Start with a phenylalanine. It sits on a helix of the target, a metallopeptidase family protein from Clostridia, and it offers a broad greasy surface in a neighborhood otherwise rich in charge, with arginines and acidic residues close by. Our binder is a 70-residue minibinder that meets this site with two helices.

Target sequence: MSVISIERFGDILDELAQELPGEFYDELNLGVCLEPSPKLHPQARGNDLYILGEYSCSSMGRGVVIYYGSFERLFGDLSEDGLKDEIRKTLRHEFRHHMEGRAGERGLEIEDENNLKGYLNS
Starting binder sequence: MAMSRKEILRSLISLLLELYQAYRKAKKKAEEDDDDDEKKKIAEELKDLFDEMIDALFDLEADAASESAA

In silico complex, binder last:
Amino acid sequence: MSVISIERFGDILDELAQELPGEFYDELNLGVCLEPSPKLHPQARGNDLYILGEYSCSSMGRGVVIYYGSFERLFGDLSEDGLKDEIRKTLRHEFRHHMEGRAGERGLEIEDENNLKGYLNS
Amino acid sequence: MAMSRKEILRSLISLLLELYQAYRKAKKKAEEDDDDDEKKKIAEELKDLFDEMIDALFDLEADAASESAA
């Protein structure tokens, strides 16, 4: 079976991105990017461990990357509906990381303020 | 009146973030007392609740998006 085009994959990804409540996109300044190439996991021993998506948080901001080529390599035999399910799982996994990152940054800020108040009042 | 859908979702996401912060605090306490299995279990339960809540929130817009296909 031929793999769907990157353009059709992108349309599916856009549909799935719209399924997420818009408030999940708060602080995601780099957005959701679609990368044509696959990304082999650094610890892969063969062509069987690909990175489907990534979440990054750096000085340039926060973003999600979805690797079309990795889906092509791992899920080339799926129906379009099956592929859509895998894309949805991957996208939601990366947004989970985004929520975890936002929560961690807020927690550190609150902890630092409380520690300073304790120091100054001691 | 009342809270709009946007305001409700922002409040739910704020609670989701607080739940994760509670998990991080519980995890830190479990690490400070590495022989206390109850503290480790509490941390794991909070993480599971975070996972369940975020999955539920992901689905809140799914029915609205399907409307555009009609």

That phenylalanine is target F24. In the starting model, binder I13 on helix 1 and I54, L57 and F58 on helix 2 all lie against it. Further along, binder L16, L17 and Y20 cover the stretch from target M99 to A103. Charge frames the grease: binder R10 pairs with target D26, D51 and D55 with R96, and D59 with R92.

Everything here is computed, not measured: the structures are models, and each effect I report is a prediction model's judgment of the interface. Whether any of these designs really binds is unknown. Each trial edits the best design so far, and its edits carry forward only if it takes that place.

### Trial 1: L17F and F50L

L17, on helix 1, nestles among target M99, R102, A103 and R106. F50, on helix 2, rests against target E100. The edits swap the sizes around: an aromatic ring at 17, a smaller aliphatic chain at 50. What would you guess?

The pair is predicted to weaken binding by a large margin, and the best design so far stays put. The model finds no placement it trusts, so the new contacts can't be read. Perhaps the larger ring crowds position 17, but the two edits aren't separated.

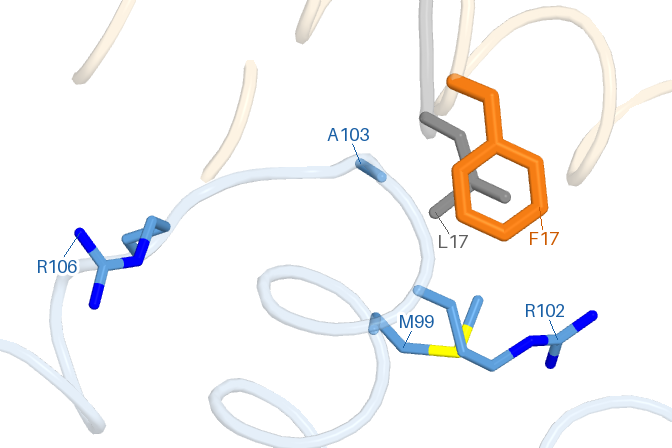
Close-up of the binder edit L17F, old side chain gray and new one orange, with target residues M99, R102, A103 and R106 in blue. The close-ups each come from a single predicted structure, whose polar contacts are dashed; the text goes by what most predictions agree on, which may be fewer bonds.

### Trial 2: L17I and L57E

Position 17 again, now with a branched side chain of the same size. On helix 2, L57, which leans on target F24, becomes a glutamate.

This scores far below the best design so far, which is kept. Again there is no trustworthy placement. A likely contributor is the charge at 57, a poor match for the greasy face of F24.

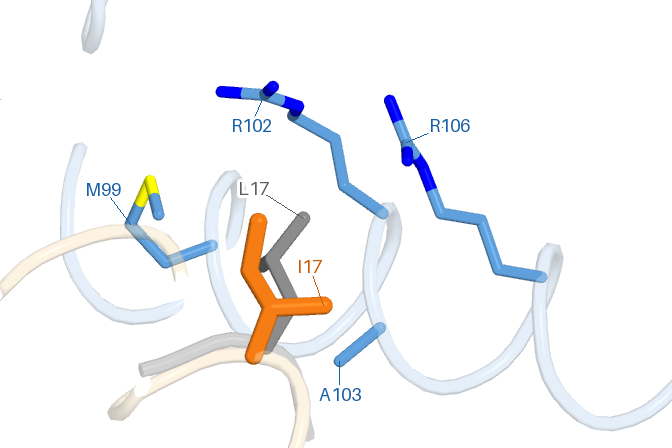
Close-up of the binder edit L17I, with target residues M99, R102, A103 and R106.

### Trial 3: K47I and L57I

K47, on helix 2, has no lasting contact with the target. L57 still leans on target F24, and this time it stays greasy, changing only its shape.

The pair comes out far behind in the prediction and is dropped. With no reliable pose, the contacts can't say why, or which edit matters more.

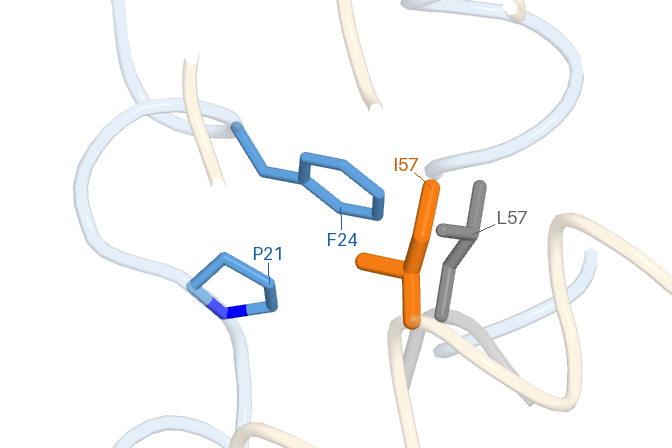
Close-up of the binder edit L57I, with target residues P21 and F24.

### Trial 4: L16N and Y20V

Both edits are on helix 1. L16 sits against target M99, and Y20 covers target E100 and A103. One becomes polar, the other loses its ring.

The double edit is predicted to bind much more weakly, so nothing carries forward. The model doesn't commit to a pose. Asparagine is a poor partner for greasy M99, and valine offers less surface than tyrosine; either could contribute.

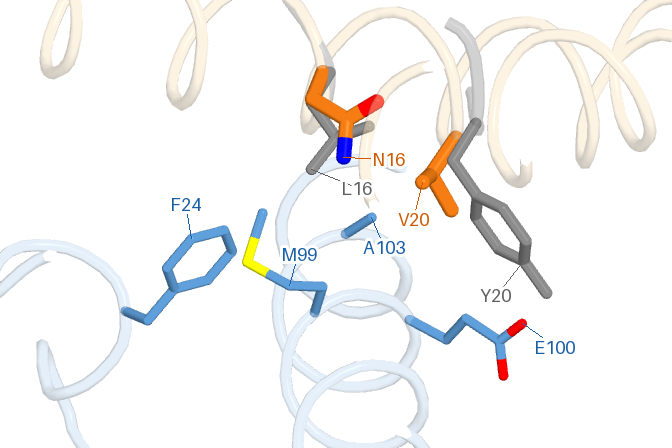
Close-up of the binder edits Y20V and L16N, with target residues F24, M99, E100 and A103.

### Trial 5: Q21M and D55P

Q21, near the end of helix 1, uses its side chain to hydrogen-bond the backbone of target A103, and it also touches R106 and G107. D55, on helix 2, forms a salt bridge with target R96.

Together the edits are predicted to weaken binding severely, and the best design so far is unchanged. No dependable pose emerges. Proline tends to disrupt a helix, and here it also removes a charge, so D55P is a plausible culprit, though not an isolated one.

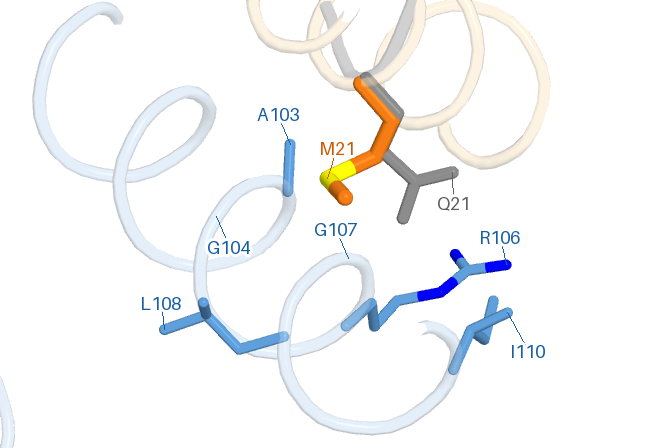
Close-up of the binder edit Q21M, the variant laid onto the earlier design's pose, with target residues A103, G104, R106, G107, L108 and I110.

### Trial 6: L9I and D51Y

L9, on helix 1, touches target P21 and E23. D51, on helix 2, holds target R96 through a salt bridge.

The pair scores below the best design so far, a plain loss, and is set aside. Here the contacts are readable. I9 keeps P21 but lets go of E23. Y51 still lies against R96 and adds a hydrogen bond to E100, while the unedited L17 loses R106. Perhaps the neutral tyrosine can't make up for the lost charge pairing with R96.

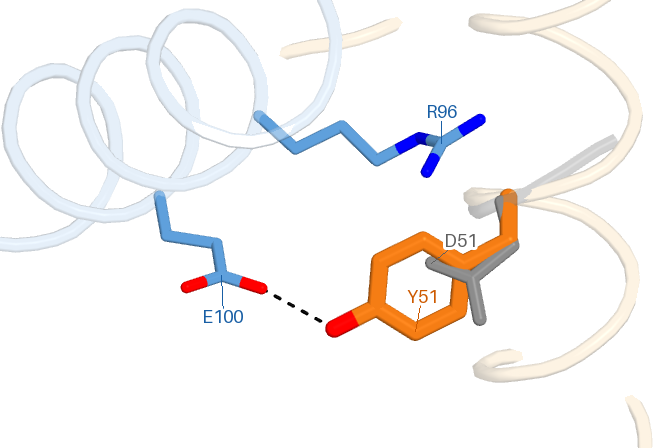
Close-up of the binder edit D51Y, with target residues R96 and E100.

### Trial 7: S14G and F58L

S14, on helix 1, only grazes target R106. F58, on helix 2, is far busier, with target L20, F24, R92 and F95 all around it.

The prediction puts this pair far behind, and the best design so far remains. The pose is unreliable. The simplest guess is that leucine, smaller and without a ring, fills the F58 site less well, though glycine can also loosen a helix.

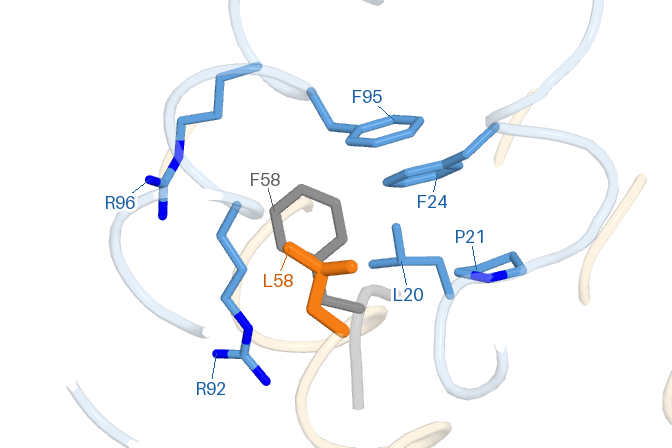
Close-up of the binder edit F58L, with target residues L20, P21, F24, R92, F95 and R96.

### Trial 8: L60M and A62N

Now the far end of helix 2. L60 has no lasting target contact, and A62 just brushes target E19.

This one is predicted to strengthen binding, so both edits carry forward in a new best design. M60 still touches nothing on the target. N62 settles against E19, while the neighboring E61 gives up L20. A polar asparagine may suit charged E19 better than alanine does, but the edits came together.

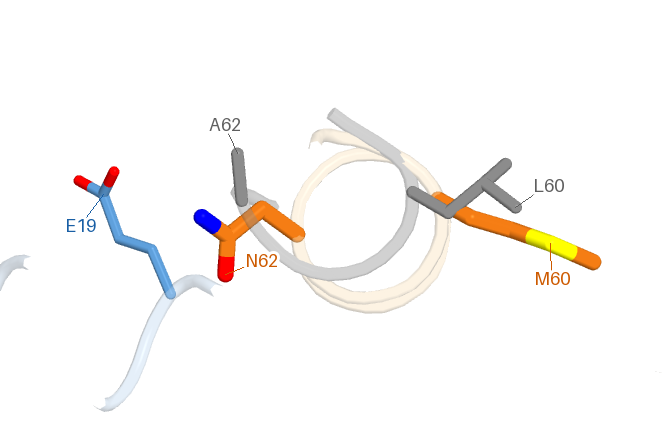
Close-up of the binder edits A62N and L60M, with target residue E19.

### Trial 9: E52D and F58K

E52, on helix 2, makes no lasting contact. F58 is still surrounded by target L20, F24, R92 and F95, and now it is offered a long, positively charged chain.

The pair is predicted to bind far more weakly and goes no further. The modelled binder sits differently on the target, and neither D52 nor K58 holds a steady contact. Lysine brings charge to a greasy spot, and a like charge to R92, which probably explains much of the drop.

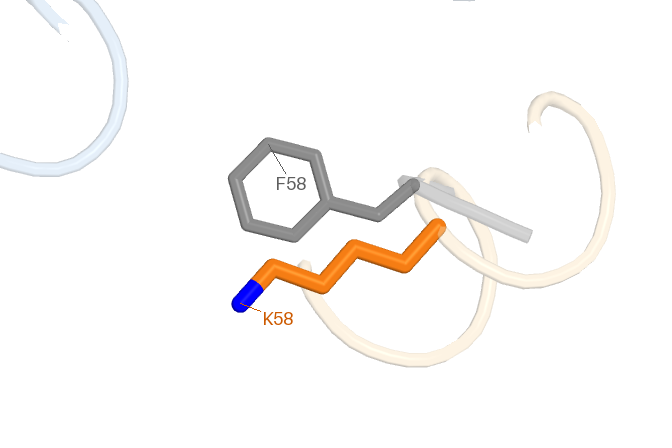
Close-up of the binder edit F58K, the old binder laid onto the new pose, with no target residue close enough to be drawn.

### Trial 10: R10E and I54L

R10, on helix 1, lies along target E23 and forms a salt bridge with D26. I54, on helix 2, fits among target F24, R96 and M99.

The result falls far short of the best design so far, which holds its place. The pose can't be trusted. Reversing the charge at 10 puts an acid opposite two target acids, a likely source of repulsion.

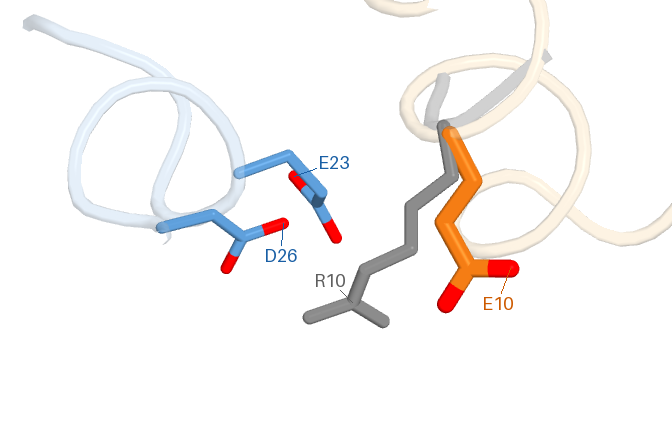
Close-up of the binder edit R10E, the variant laid onto the earlier design's pose, with target residues E23 and D26.

### Trial 11: L9M and K47Y

L9 touches target P21 and E23, and its replacement is longer and more flexible. K47, on helix 2, places its positive charge near another, on target R96.

The two edits come out ahead in the prediction and join L60M and A62N in a new best design. M9 keeps both of its predecessor's contacts. Y47 lightly touches R96 and E100. Removing the like charge beside R96 may be what helps, though L9M could share the credit.

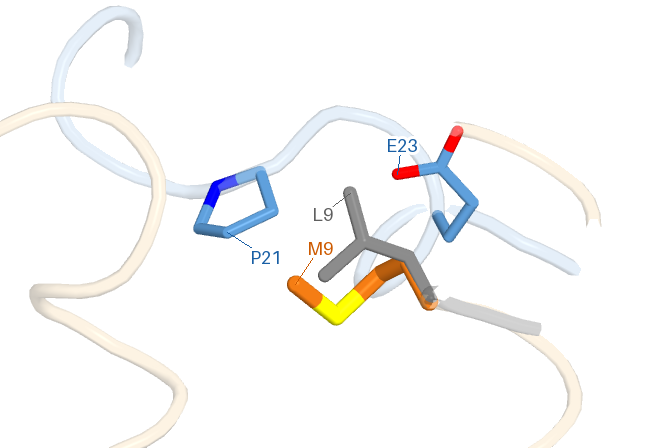
Close-up of the binder edit L9M, with target residues P21 and E23.

### Trial 12: M1S and E18N

M1, in the loop at the start of the chain, has no steady contact. E18, on helix 1, forms a salt bridge with target R106.

The prediction barely moves: the variant scores level with the best design so far, which is kept. N18 trades the salt bridge for a hydrogen bond to R106, and N62 sits more firmly on E19. Keeping a polar partner for R106 may be enough here.

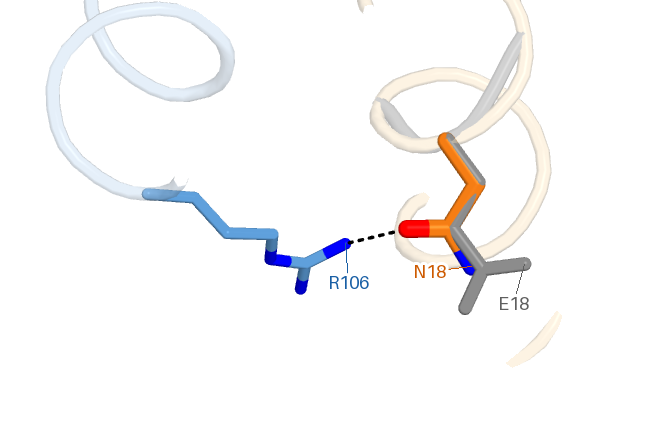
Close-up of the binder edit E18N, with target residue R106.

### Trial 13: I13A and F58I

I13, on helix 1, spans target E23 and F24. F58 keeps its four target neighbors, L20, F24, R92 and F95. Both edits trim greasy bulk.

Binding is predicted to weaken greatly, and neither edit is kept. A13 loses F24, and I58 loses F95. Elsewhere M9 drops E23 and D59 drops its salt bridge with R92, despite a new hydrogen bond from Y47 to E100 and a firmer N62 contact with E19. Less greasy surface around F24 and F95 is a fair explanation.

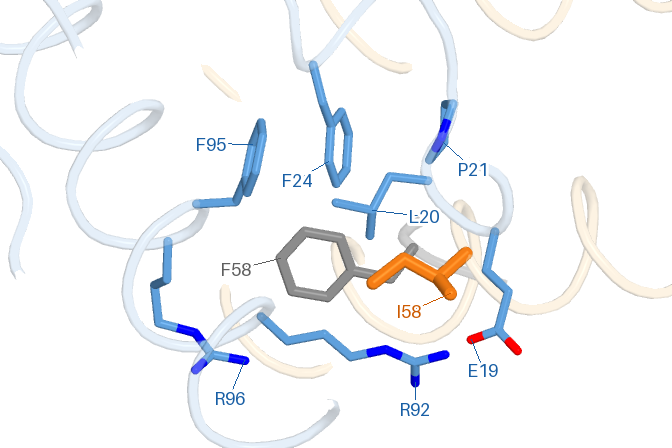
Close-up of the binder edit F58I, with target residues E19, L20, P21, F24, R92, F95 and R96.

### Trial 14: M9A and L17V

M9 touches target P21 and E23. L17, in the current model, covers target M99, R102 and A103. Again both replacements are smaller.

The variant scores far below the best design so far and is left behind. A9 only grazes P21, and V17 reaches A103 alone. R10 switches its salt bridge from D26 to E23, and Q21 loses its hydrogen bond to the backbone of A103. Lost side-chain size probably matters, but at which position is open.

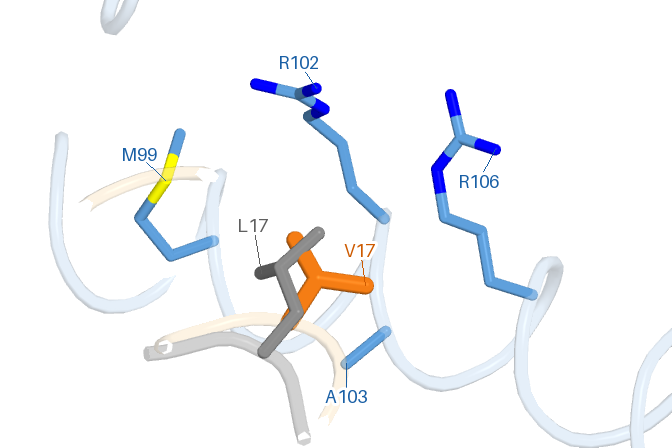
Close-up of the binder edit L17V, with target residues M99, R102, A103 and R106.

### Trial 15: F50K and E61I

F50 now rests on target R96 and E100. E61, also on helix 2, touches target P21 but carries the same charge as nearby E23.

The pair is predicted to bind far more weakly, and the best design so far stands. I61 does gain E19 alongside P21, and I13, Y20 and N62 pick up P21, M99 and R92 in turn. But K50 finds no steady partner, R10 loses D26, M9 loses E23 and I54 loses F24. A lysine near R96 probably meets repulsion.

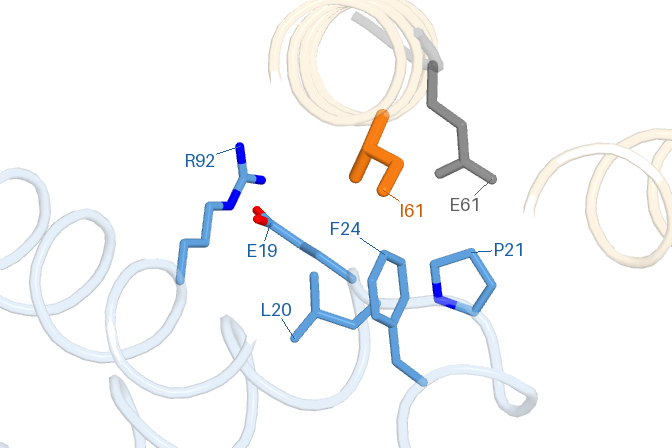
Close-up of the binder edit E61I, the old binder laid onto the new pose, with target residues E19, L20, P21, F24 and R92.

### Trial 16: I13L and N62I

I13 lies on target E23 and F24; leucine is the same size with a different shape. N62 lightly touches target E19 and becomes greasy.

The prediction places the pair behind, plainly but not drastically, so both residues revert. L13 and I62 keep the contacts of the residues they replace, so the contacts don't explain the loss.

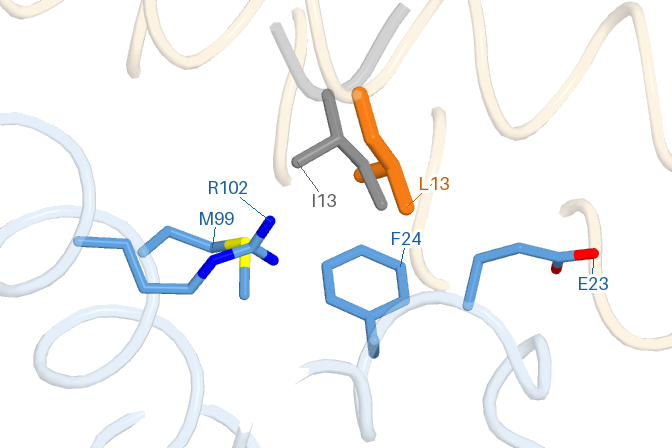
Close-up of the binder edit I13L, with target residues E23, F24, M99 and R102.

### Trial 17: R10H and L57I

R10 still holds target E23 and D26, and L57 still leans on target F24.

The double edit is predicted to weaken binding by a wide margin and is not adopted. I57 keeps F24. H10 merely skims E23, its salt bridge with D26 is gone, and I13 loses E23. Histidine is shorter than arginine and often uncharged, so it may serve these acids poorly.

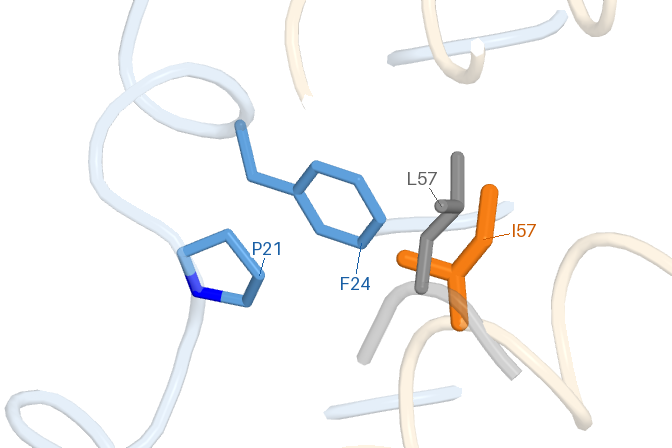
Close-up of the binder edit L57I, with target residues P21 and F24.

### Trial 18: M9Y and Y20H

Two helix 1 positions change: M9, against target P21 and E23, gains a ring, while Y20, against target E100 and A103, swaps its ring for a smaller, more polar one.

The score drops far below that of the best design so far, which stays. No pose is reliable enough to read, so the contacts leave the cause open.

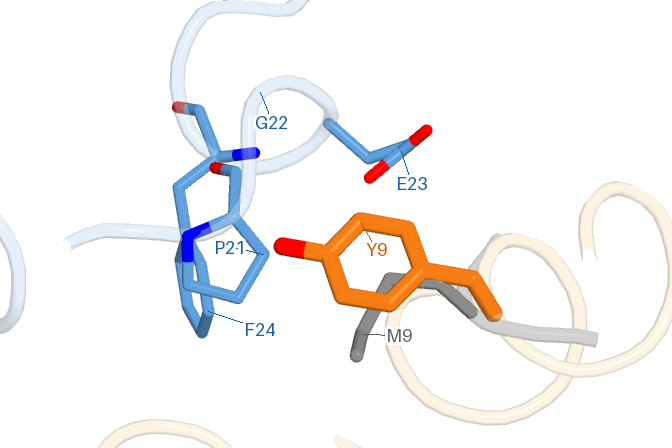
Close-up of the binder edit M9Y, the variant laid onto the earlier design's pose, with target residues P21, G22, E23 and F24.

### Trial 19: R10K and D51W

R10K keeps the positive charge facing target E23 and D26. D51W gives up the negative charge that pairs with target R96.

The pair comes out far behind in the prediction, and the best design so far is retained. The pose is again uncertain. Losing the charge partner for R96 is a reasonable suspect, but R10K can't be cleared.

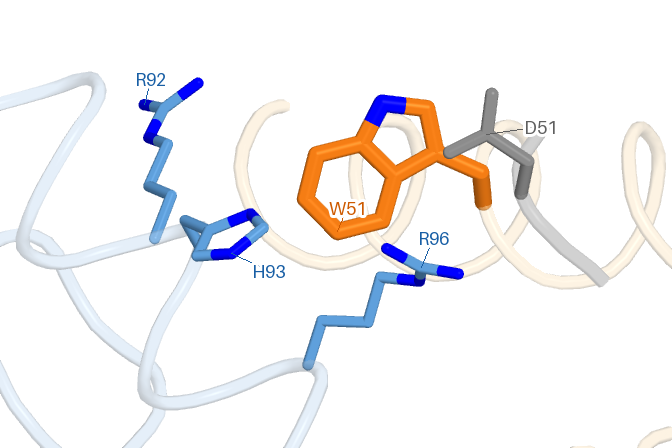
Close-up of the binder edit D51W, with target residues R92, H93 and R96.

### What this target wants from a binder

The overall best is the design from trial 11, carrying L9M, K47Y, L60M and A62N. It is predicted to bind far more tightly than the start.

Final binder sequence: MAMSRKEIMRSLISLLLELYQAYRKAKKKAEEDDDDDEKKKIAEELYDLFDEMIDALFDMENDAASESAA

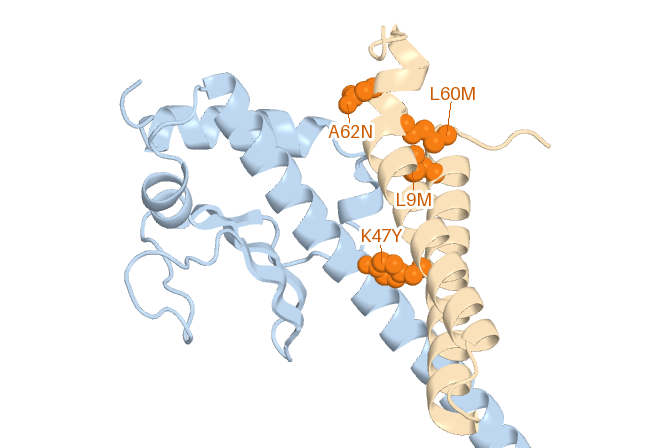
The whole final complex, target pale blue and binder pale orange, with the side chains that differ from the start as orange spheres.

The predictions favor a greasy core on both binder helices. Around target F24, that means I13, I54, L57 and F58. Position 58 looks demanding: leucine, isoleucine and lysine all appear in pairs that score far lower. So does position 17, by M99 and A103, where phenylalanine, isoleucine and valine fare no better than leucine's place in the best design. Y20 and F50 supply rings beside E100, and no replacement tried there is in a winning pair.

Around that core, the predictions favor matched charge: arginine at 10 for E23 and D26, and acids at 51 and 55 for R96. Position 18 looks more forgiving, since asparagine holds its own opposite R106. At position 9, methionine is the choice that came out ahead, in company with K47Y.

What to avoid, on this evidence, is lysine near R92 or R96, an acid at position 10 or against F24, and proline within helix 2. Most edits came in pairs, so these are leanings, not proofs. Even a swap that keeps its contacts, as in trial 16, can cost predicted strength.